The starting design is a 121-residue nanobody (VHH) directed at the UPF0235 protein EKN06_07310 from Alphaproteobacteria. All structures and binding outcomes described here are computed, not measured.

Target sequence: MGKPKANLPSADSLRALIDERGLLALRVTPNAATDALAIENGQLRARVTAVPEDGRANKAVIALLGKAMGIAPARIELVRGATARDKVLRIEG

Starting nanobody: EVQLVESGGGLVQAGGSLRLSCAASGFTDPILFTDWYRQAPGKQRVVVASIDRDGATEYSNSVKGRFTISRDNAKNTVYLQMNSLKPEDTAVYYCAAIVLLRSTGKTPLYWGQGTQVTVSS

Co-folded model of the target and the binder:
């Protein structure tokens, strides 16, 4: 059985969601069967296998987004929604 | 036309209470967060309380335990109950909404006009 294949939006499509302040919104489903990102009805949705405890889902979302955009997780800051499903992230420069 | 309208500001003595209201109208896209900001004379505008789409709340350390943010979905109104007011709370208070535009995925920030709160010693 082969390893799971990530099906991620293009880096360009993700960058198009970043506003002039460097902000990007997404809605998270933690405790999912697989990690995934999708743009659905104009909304970025993230699924992560991590549980929603002790910041694990937040870290997983940052890692997943960084992978999809080809940038280091350190360039991604959670600005809003530490304990919420709706999150706003700042993408450094 | 989207609109946020603050009300409930005024002059109050230290130790007193005020309740601010922020009525939202015209929004057809989801509001992800509704915030109360304040701007004291000569200072930058800072967030003091926030409520998200799912009802979770957050507070700055300077107001935690004294201020309570809440929402009445039937009236599309967010409230800030301010108790144990101090002269340091004197500021213009602004309602702000972070909205997800489904057409673009972007998150514009909308502001009300502000309401003055003055706490006398």
């Amino acid at each position: 059985m082969g390893k799971p294949k990530a099906n991620l939006p293009s880096a360009d499509s993700l960058r198009a969601l970043i506003d002039e302040r460097g902000l990007l919104a997404l809605r998270v489903t933690p405790n999912a069967a697989t990690d995934a990102l999708a743009i659905e009805n104009g909304q970025l949705r993230a699924r992560v296998t991590a549980v929603p405890e002790d910041g694990r889902a937040n870290k997983a979302v940052i890692a997943l987004l960084g992978k999809a955009m080809g940038i280091a997780p350190a360039r991604i800051e959670l600005v809003r929604g530490a304990t919420a499903r709706d999150k706003v992230l700042r993408i450094e420069g | 036309e989207v609109q946020l309208v603050e009300s409930g500001g005024g002059l109050v003595q230290a130790g007193g209470s005020l309740r601010l209201s922020c009525a939202a109208s015209g929004f057809t896209d989801p509001i992800l967060f509704t915030d109360w900001y304040r701007q004291a004379p000569g200072k930058q505008r800072v967030v003091v309380a926030s409520i998200d789409r799912d009802g979770a709340t957050e507070y700055s350390n300077s107001v935690k335990g004294r201020f309570t943010i809440s929402r009445d979905n039937a009236k599309n109104t967010v409230y800030l109950q301010m108790n144990s007011l101090k002269p340091e709370d004197t500021a213009v208070y602004y309602c702000a909404a972070i909205v997800l535009l489904r057409s673009t995925g972007k998150t514009p920030l909308y502001w009300g006009q502000g309401t003055q709160v003055t706490v006398s010693s």

Residues are numbered sequentially along each chain, not by an antibody scheme. In the starting model, CDR1 lays Phe33 against the target's Arg80, Gly81 and Asp86, while its Asp35 forms a salt bridge with Arg80. From CDR2, Ser50 hydrogen-bonds to the same arginine, Asp52 rests on target Ala84, and Arg53 and Asp54 pair with target Asp86 and Arg27 respectively, each also lying near a like charge. CDR3 sets Ile98 against target Arg80 and Leu100 against target Gln43, and its Thr107 makes a backbone hydrogen bond with target Arg21.

Each trial modifies the reference, the best design so far, and is compared with it.

## Trial 1: Leu109

L109W, in CDR3, leaves predicted affinity about the same. Leucine only grazes target Arg21, whereas tryptophan lies against both Arg21 and Leu23, and binder Arg53 picks up a hydrogen bond to target Gln43. The extra contact brings no evident benefit, and the replacement is not kept.

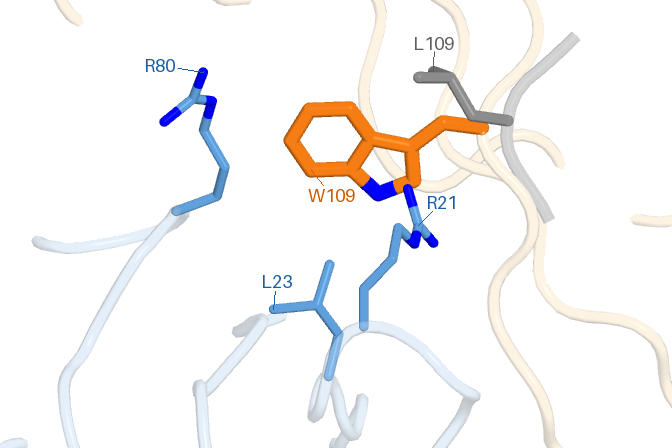
L109W near target Arg21, Leu23 and Arg80, with the old side chain gray, the new one orange and target residues blue. The close-ups each come from a single predicted structure, whose polar contacts are dashed; a bond that most other predictions lack is treated as absent in the text.

## Trial 2: Leu32

L32R, in CDR1, is a large predicted loss. Leucine has only marginal contact with target Ala25 and Asp86, and the variant cannot be placed reliably on the target. A long, charged side chain may fit poorly here, but such light contacts do not explain the loss.

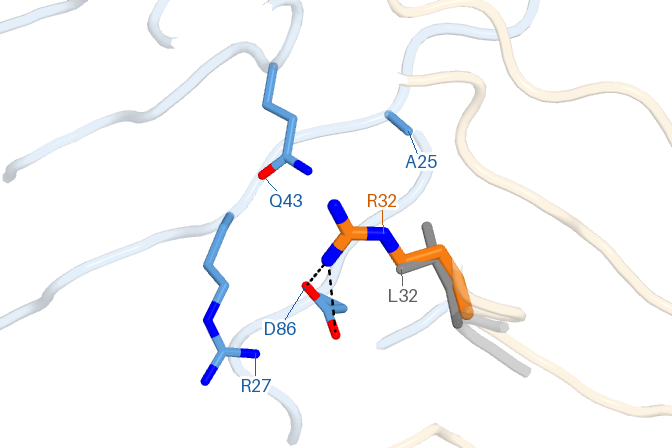
L32R with target Ala25, Arg27, Gln43 and Asp86.

## Trial 3: Ser50, Arg53 and Asp54

With S50E, R53K and D54Q together, the design ranks far worse. These CDR2 positions supply a hydrogen bond to target Arg80 and the salt bridges to Asp86 and Arg27, and no dependable binding mode emerges once they change. Removing the charge that faces Arg27 is one plausible cause, though the effects cannot be separated.

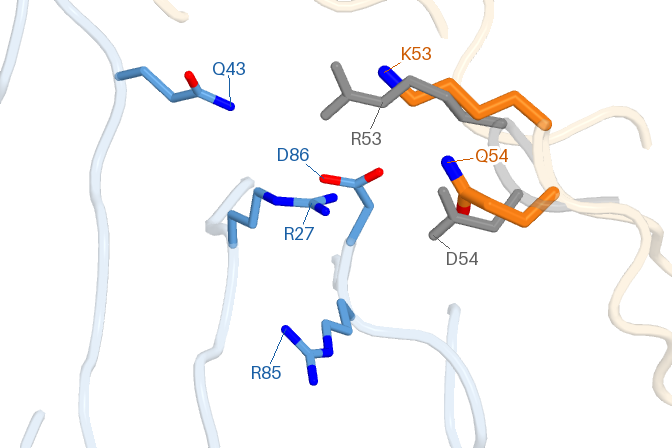
R53K and D54Q beside target Arg27, Gln43, Arg85 and Asp86.

## Trial 4: Pro108 and Leu109

P108A and L109E, both in CDR3, give a large predicted gain. The old residues merely brush target Arg21. Now Glu109 forms a salt bridge with it, while Ala108 makes no lasting contact. Nearby, binder Lys106 settles against target Leu17, and binder Thr107 trades its backbone hydrogen bond with Arg21 for a hydrogen bond to target Asp19.

Giving the arginine an acidic partner is an attractive explanation, but removing proline may also let the loop adjust. Both replacements enter the new reference.

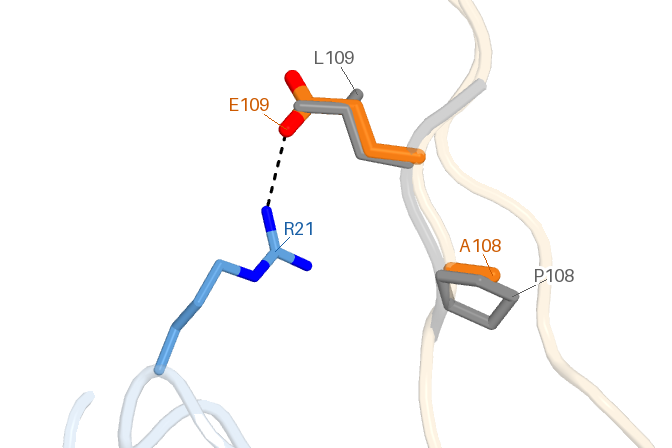
P108A and L109E next to target Arg21.

## Trial 5: Phe33 and Lys106

Predicted affinity is much lower with F33Q and K106M. In the reference, Phe33 covers target Arg80, Gly81, Asp86 and Val88, and Lys106 runs along target Leu17, Ile18 and Asp19. The variant's position on the target is uncertain, and losing the ring, the lysine or both could be responsible.

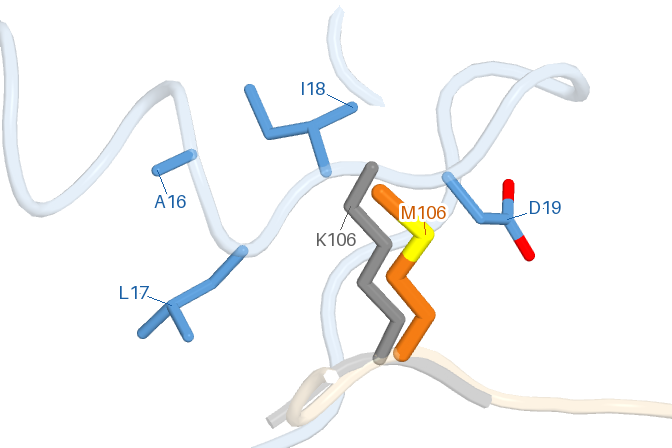
K106M alongside target Ala16, Leu17, Ile18 and Asp19.

## Trial 6: Leu100

L100F ranks worse than the reference. Either side chain at this CDR3 position leans on target Gln43, and the variant adds contact between binder Leu32 and target Asp86. The ring finds no new partner, but the contacts offer no clear reason for the decline.

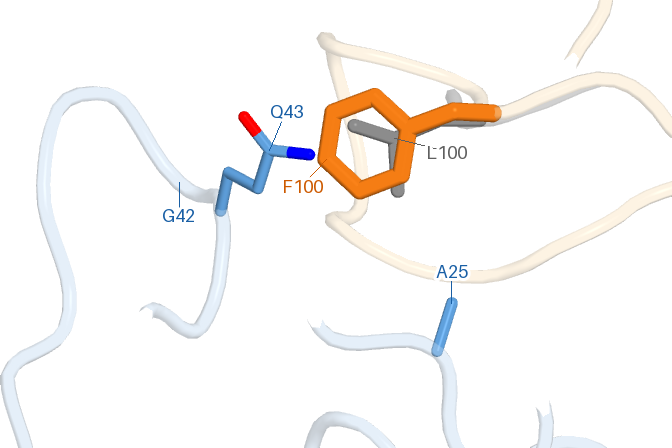
L100F near target Ala25, Gly42 and Gln43.

## Trial 7: Arg53, Thr107 and Glu109

The combination of R53H, T107D and E109D is predicted to be very harmful. In the reference, Arg53 bridges to target Asp86 and hydrogen-bonds to target Gln43, Thr107 hydrogen-bonds to target Asp19 and Arg21, and Glu109 pairs with that arginine. The variant yields no trustworthy complex. Shorter side chains at 53 and 109 may miss their partners, and an acid at 107 may repel Asp19.

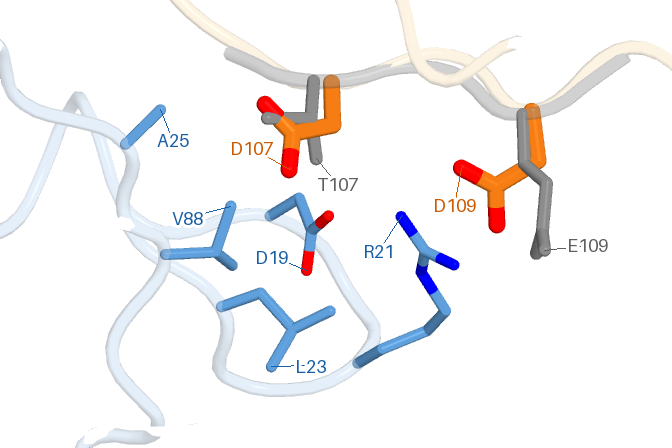
T107D and E109D near target Asp19, Arg21 and Leu23, with the variant laid onto the earlier design's pose.

## Trial 8: Arg102

R102Q, in CDR3, is predicted to be harmless, ranking about level with the reference. Arginine donates a hydrogen bond to the backbone of target Asn41, while glutamine has no persistent partner. That bond therefore seems to contribute little. The reference retains Arg102.

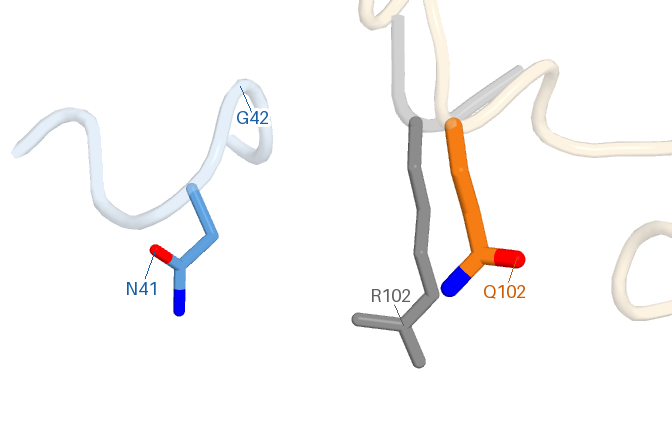
R102Q beside target Asn41 and Gly42.

## Trial 9: Phe33

F33H makes little difference to predicted affinity. Histidine touches less of the target than phenylalanine, but stays against Arg80 and adds a hydrogen bond to the Asp86 backbone. Binder Leu32, Asp35 and Ile98 gain packing with target Asp86, Arg80 and Val88 respectively. A smaller, polar ring apparently serves about as well, perhaps helped by these adjustments. Phe33 stays in the reference.

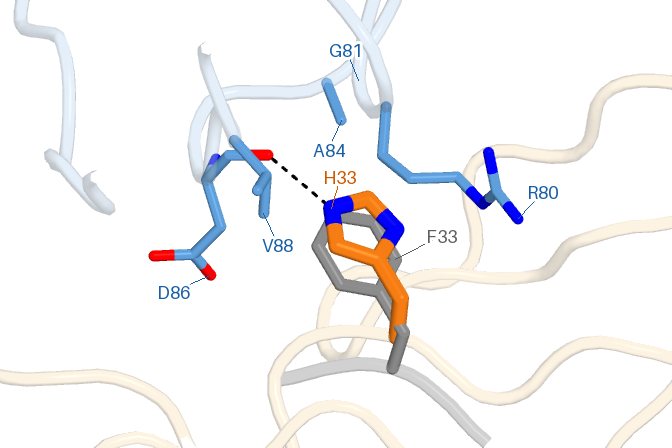
F33H among target Arg80, Gly81, Asp86 and Val88.

## Trial 10: Phe33, Arg53 and Thr104

F33L, R53Y and T104N together bring a large predicted loss, and no convincing complex is modelled. The binder gives up its ring against target Arg80 and its positive charge opposite target Asp86. Thr104 only skims target Leu17, so the first two replacements are likelier causes, although this trial isolates none.

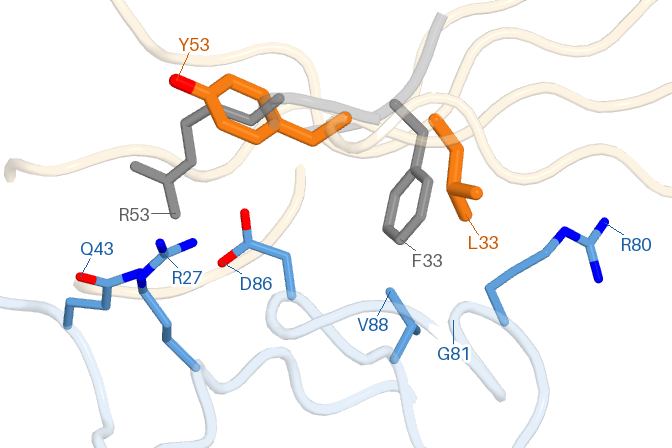
F33L and R53Y with target Arg27, Gln43, Arg80 and Asp86.

## Trial 11: Arg53

With R53K alone, predicted affinity is lower. Lysine preserves the salt bridge to target Asp86 and still sits near the positive Arg27, but the hydrogen bond to target Gln43 disappears. Charge seems to be only part of the requirement: arginine's broad guanidinium group can engage neighboring partners together more readily than lysine's amine.

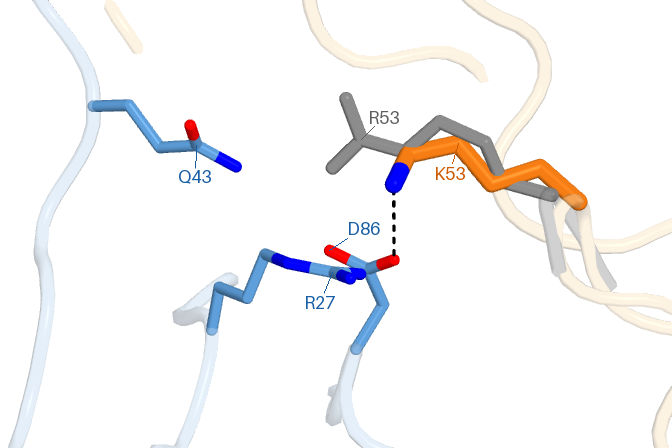
R53K near target Arg27, Gln43 and Asp86.

## Trial 12: Asp54

D54Y ranks far worse. Aspartate forms a salt bridge with target Arg27 despite lying near the acidic Asp86, whereas tyrosine makes only glancing contact with either. The ion pair appears to be worth much more than any relief from repulsion, and the bulky ring may also be hard to accommodate.

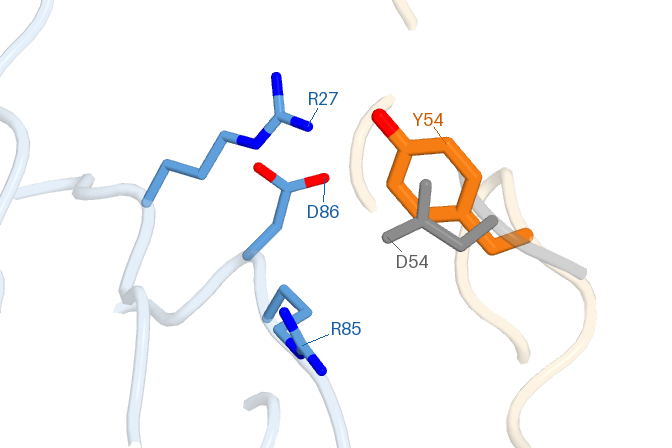
D54Y beside target Arg27, Arg85 and Asp86.

## Trial 13: Thr107

T107N is predicted to be strongly harmful. Threonine's hydrogen bonds to target Asp19 and Arg21 give way to faint contact with those residues and with Leu23, Ala25 and Val88. Asparagine is also polar, so the site probably depends on the exact placement of threonine's compact, branched side chain.

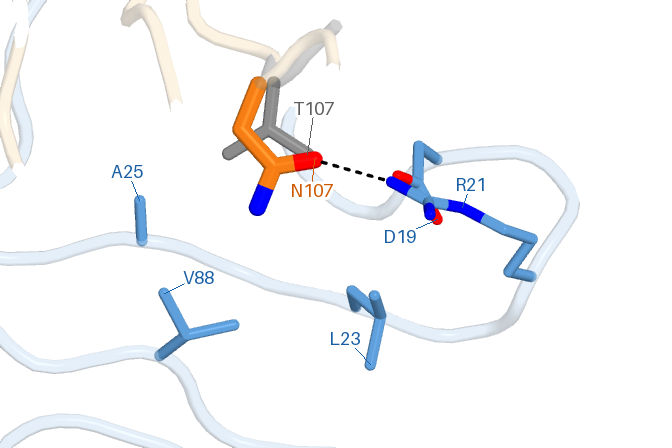
T107N among target Asp19, Arg21, Leu23, Ala25 and Val88.

## Trial 14: Ser50, Asp52 and Asp54

S50W, D52S and D54E together raise predicted affinity. Ser50 has no stable target contact in the current reference, while tryptophan reaches target Arg80 and Gly81. Ser52 touches target Ala84 more lightly than aspartate does, and Glu54 maintains the salt bridge to target Arg27.

A broad indole ring suits both an arginine's flat end and the exposed backbone at a glycine, making Trp50 a plausible but unproven source of the gain. The triple variant becomes the reference.

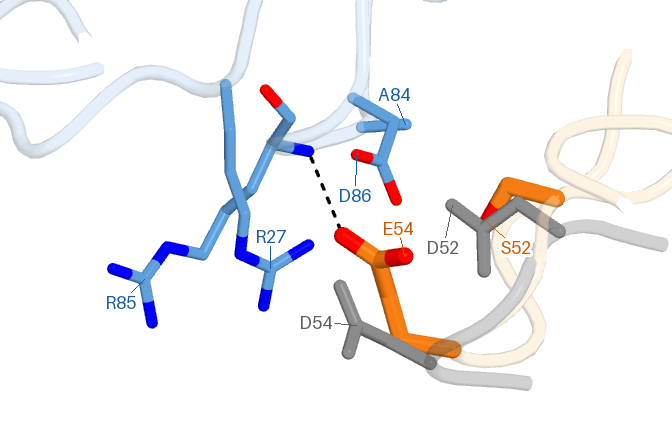
D52S and D54E with target Arg27, Ala84, Arg85 and Asp86.

## Trial 15: Phe33

F33D produces a large predicted loss. Phenylalanine spans target Arg80, Gly81, Asp86, Lys87 and Val88, and with aspartate the nanobody has no well-defined placement. Despite the basic residues nearby, a small carboxylate probably cannot replace the ring's surface, and Asp86 may repel it.

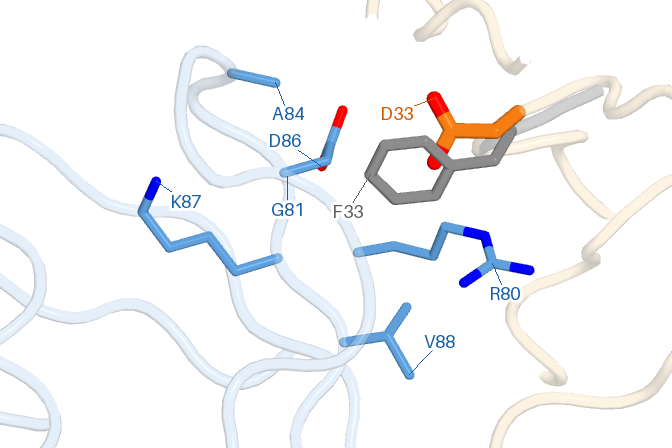
F33D near target Arg80, Asp86, Lys87 and Val88, with the variant overlaid on the earlier design's pose.

## Trial 16: Glu54

E54D, which restores the original residue, ranks better. Both acids pair with target Arg27 and lie near target Asp86, but binder Asp35 now also packs against target Arg80, and binder Trp50 extends to target Ala84. The shorter acid may let the surrounding residues seat more closely.

This design is the new reference. The result also suggests that the gain in trial 14 comes from S50W, D52S or both.

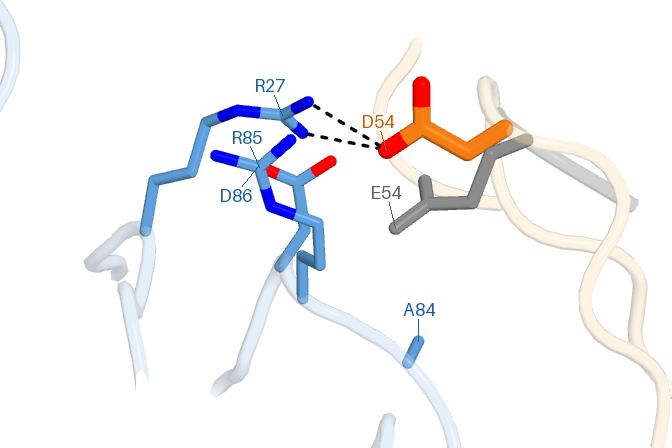
E54D near target Arg27, Ala84, Arg85 and Asp86.

## Trial 17: Phe33, Trp50 and Ala108

Combining F33R, W50S and A108Y sharply lowers predicted affinity and leaves the binding mode unresolved. The rings covering target Arg80, Gly81 and Ala84 are both removed, and a positive charge would lie near Arg80. Tyrosine also adds bulk where alanine scarcely reaches target Arg21. Any of these could contribute.

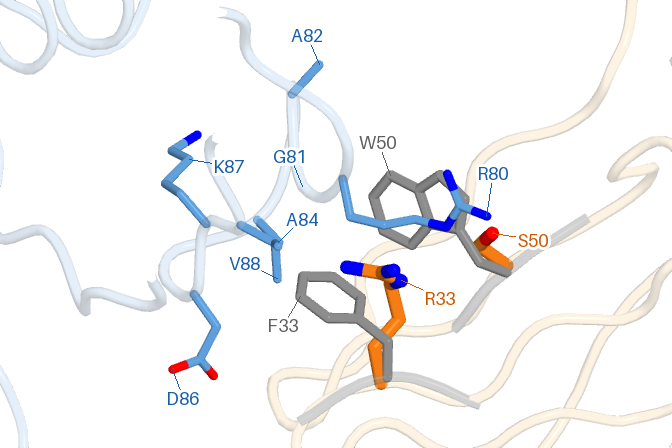
F33R and W50S near target Arg80, Gly81, Ala84 and Asp86, with the variant superimposed on the earlier design's pose.

## Trial 18: Phe33

On its own, F33L ranks far worse. Phenylalanine contacts target Arg80, Gly81, Ala84, Asp86 and Val88, of which leucine retains only Arg80. Binder Leu32 gains contact with target Asp86, but binder Asp35 loses its packing against Arg80. Since histidine is tolerated in an earlier reference, a flat aromatic shape seems to matter more here than hydrophobicity alone.

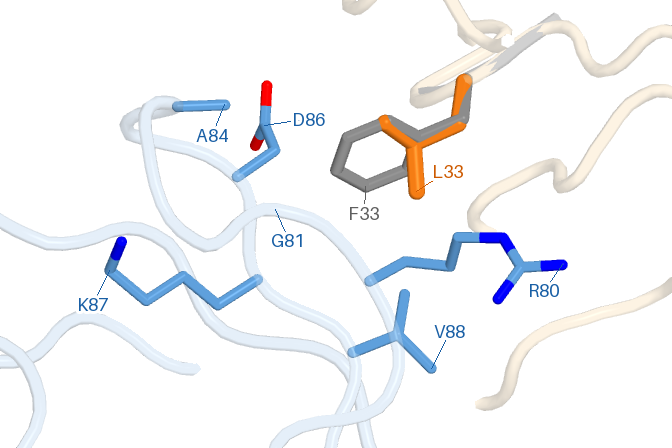
F33L among target Arg80, Gly81, Ala84, Asp86 and Val88.

## The final design

The best design is that of trial 16, which ranks far better than the start and has a confidently predicted interface. It carries S50W, D52S, P108A and L109E.

Final nanobody: EVQLVESGGGLVQAGGSLRLSCAASGFTDPILFTDWYRQAPGKQRVVVAWISRDGATEYSNSVKGRFTISRDNAKNTVYLQMNSLKPEDTAVYYCAAIVLLRSTGKTAEYWGQGTQVTVSS

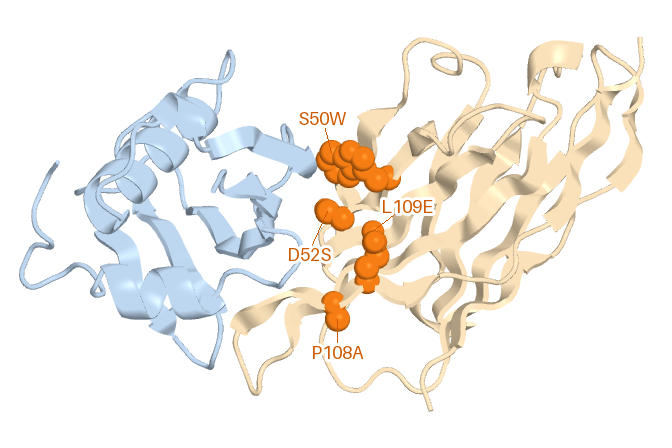
The whole final complex, with the target pale blue, the binder pale orange and side chains that differ from the start as orange spheres.

## What this target wants from a binder

The predictions favor aromatic cover for the target surface around Arg80, Gly81 and Ala84. Binder position 33 does best with a ring, phenylalanine or histidine, and poorly with leucine or aspartate. Tryptophan at 50, introduced together with serine at 52, extends that cover. In the final model, binder Asp35 forms a salt bridge with Arg80, while framework residues Tyr37 and Val47 add a hydrogen bond and packing, though none of these three is varied.

They also favor charged partners of suitable length and shape: arginine over lysine at binder position 53 for target Asp86, and aspartate over glutamate at 54 for target Arg27. At the target loop bearing Asp19 and Arg21, the preferred binder arrangement is a hydrogen-bonding Thr107 followed by Ala108 and a salt-bridging Glu109.

Added bulk alone is not rewarded: tryptophan at 109 is predicted to be no better than leucine, and phenylalanine at 100 to be worse. Position 102 tolerates glutamine, but the predictions argue strongly against arginine at 32, tyrosine at 54 and asparagine at 107.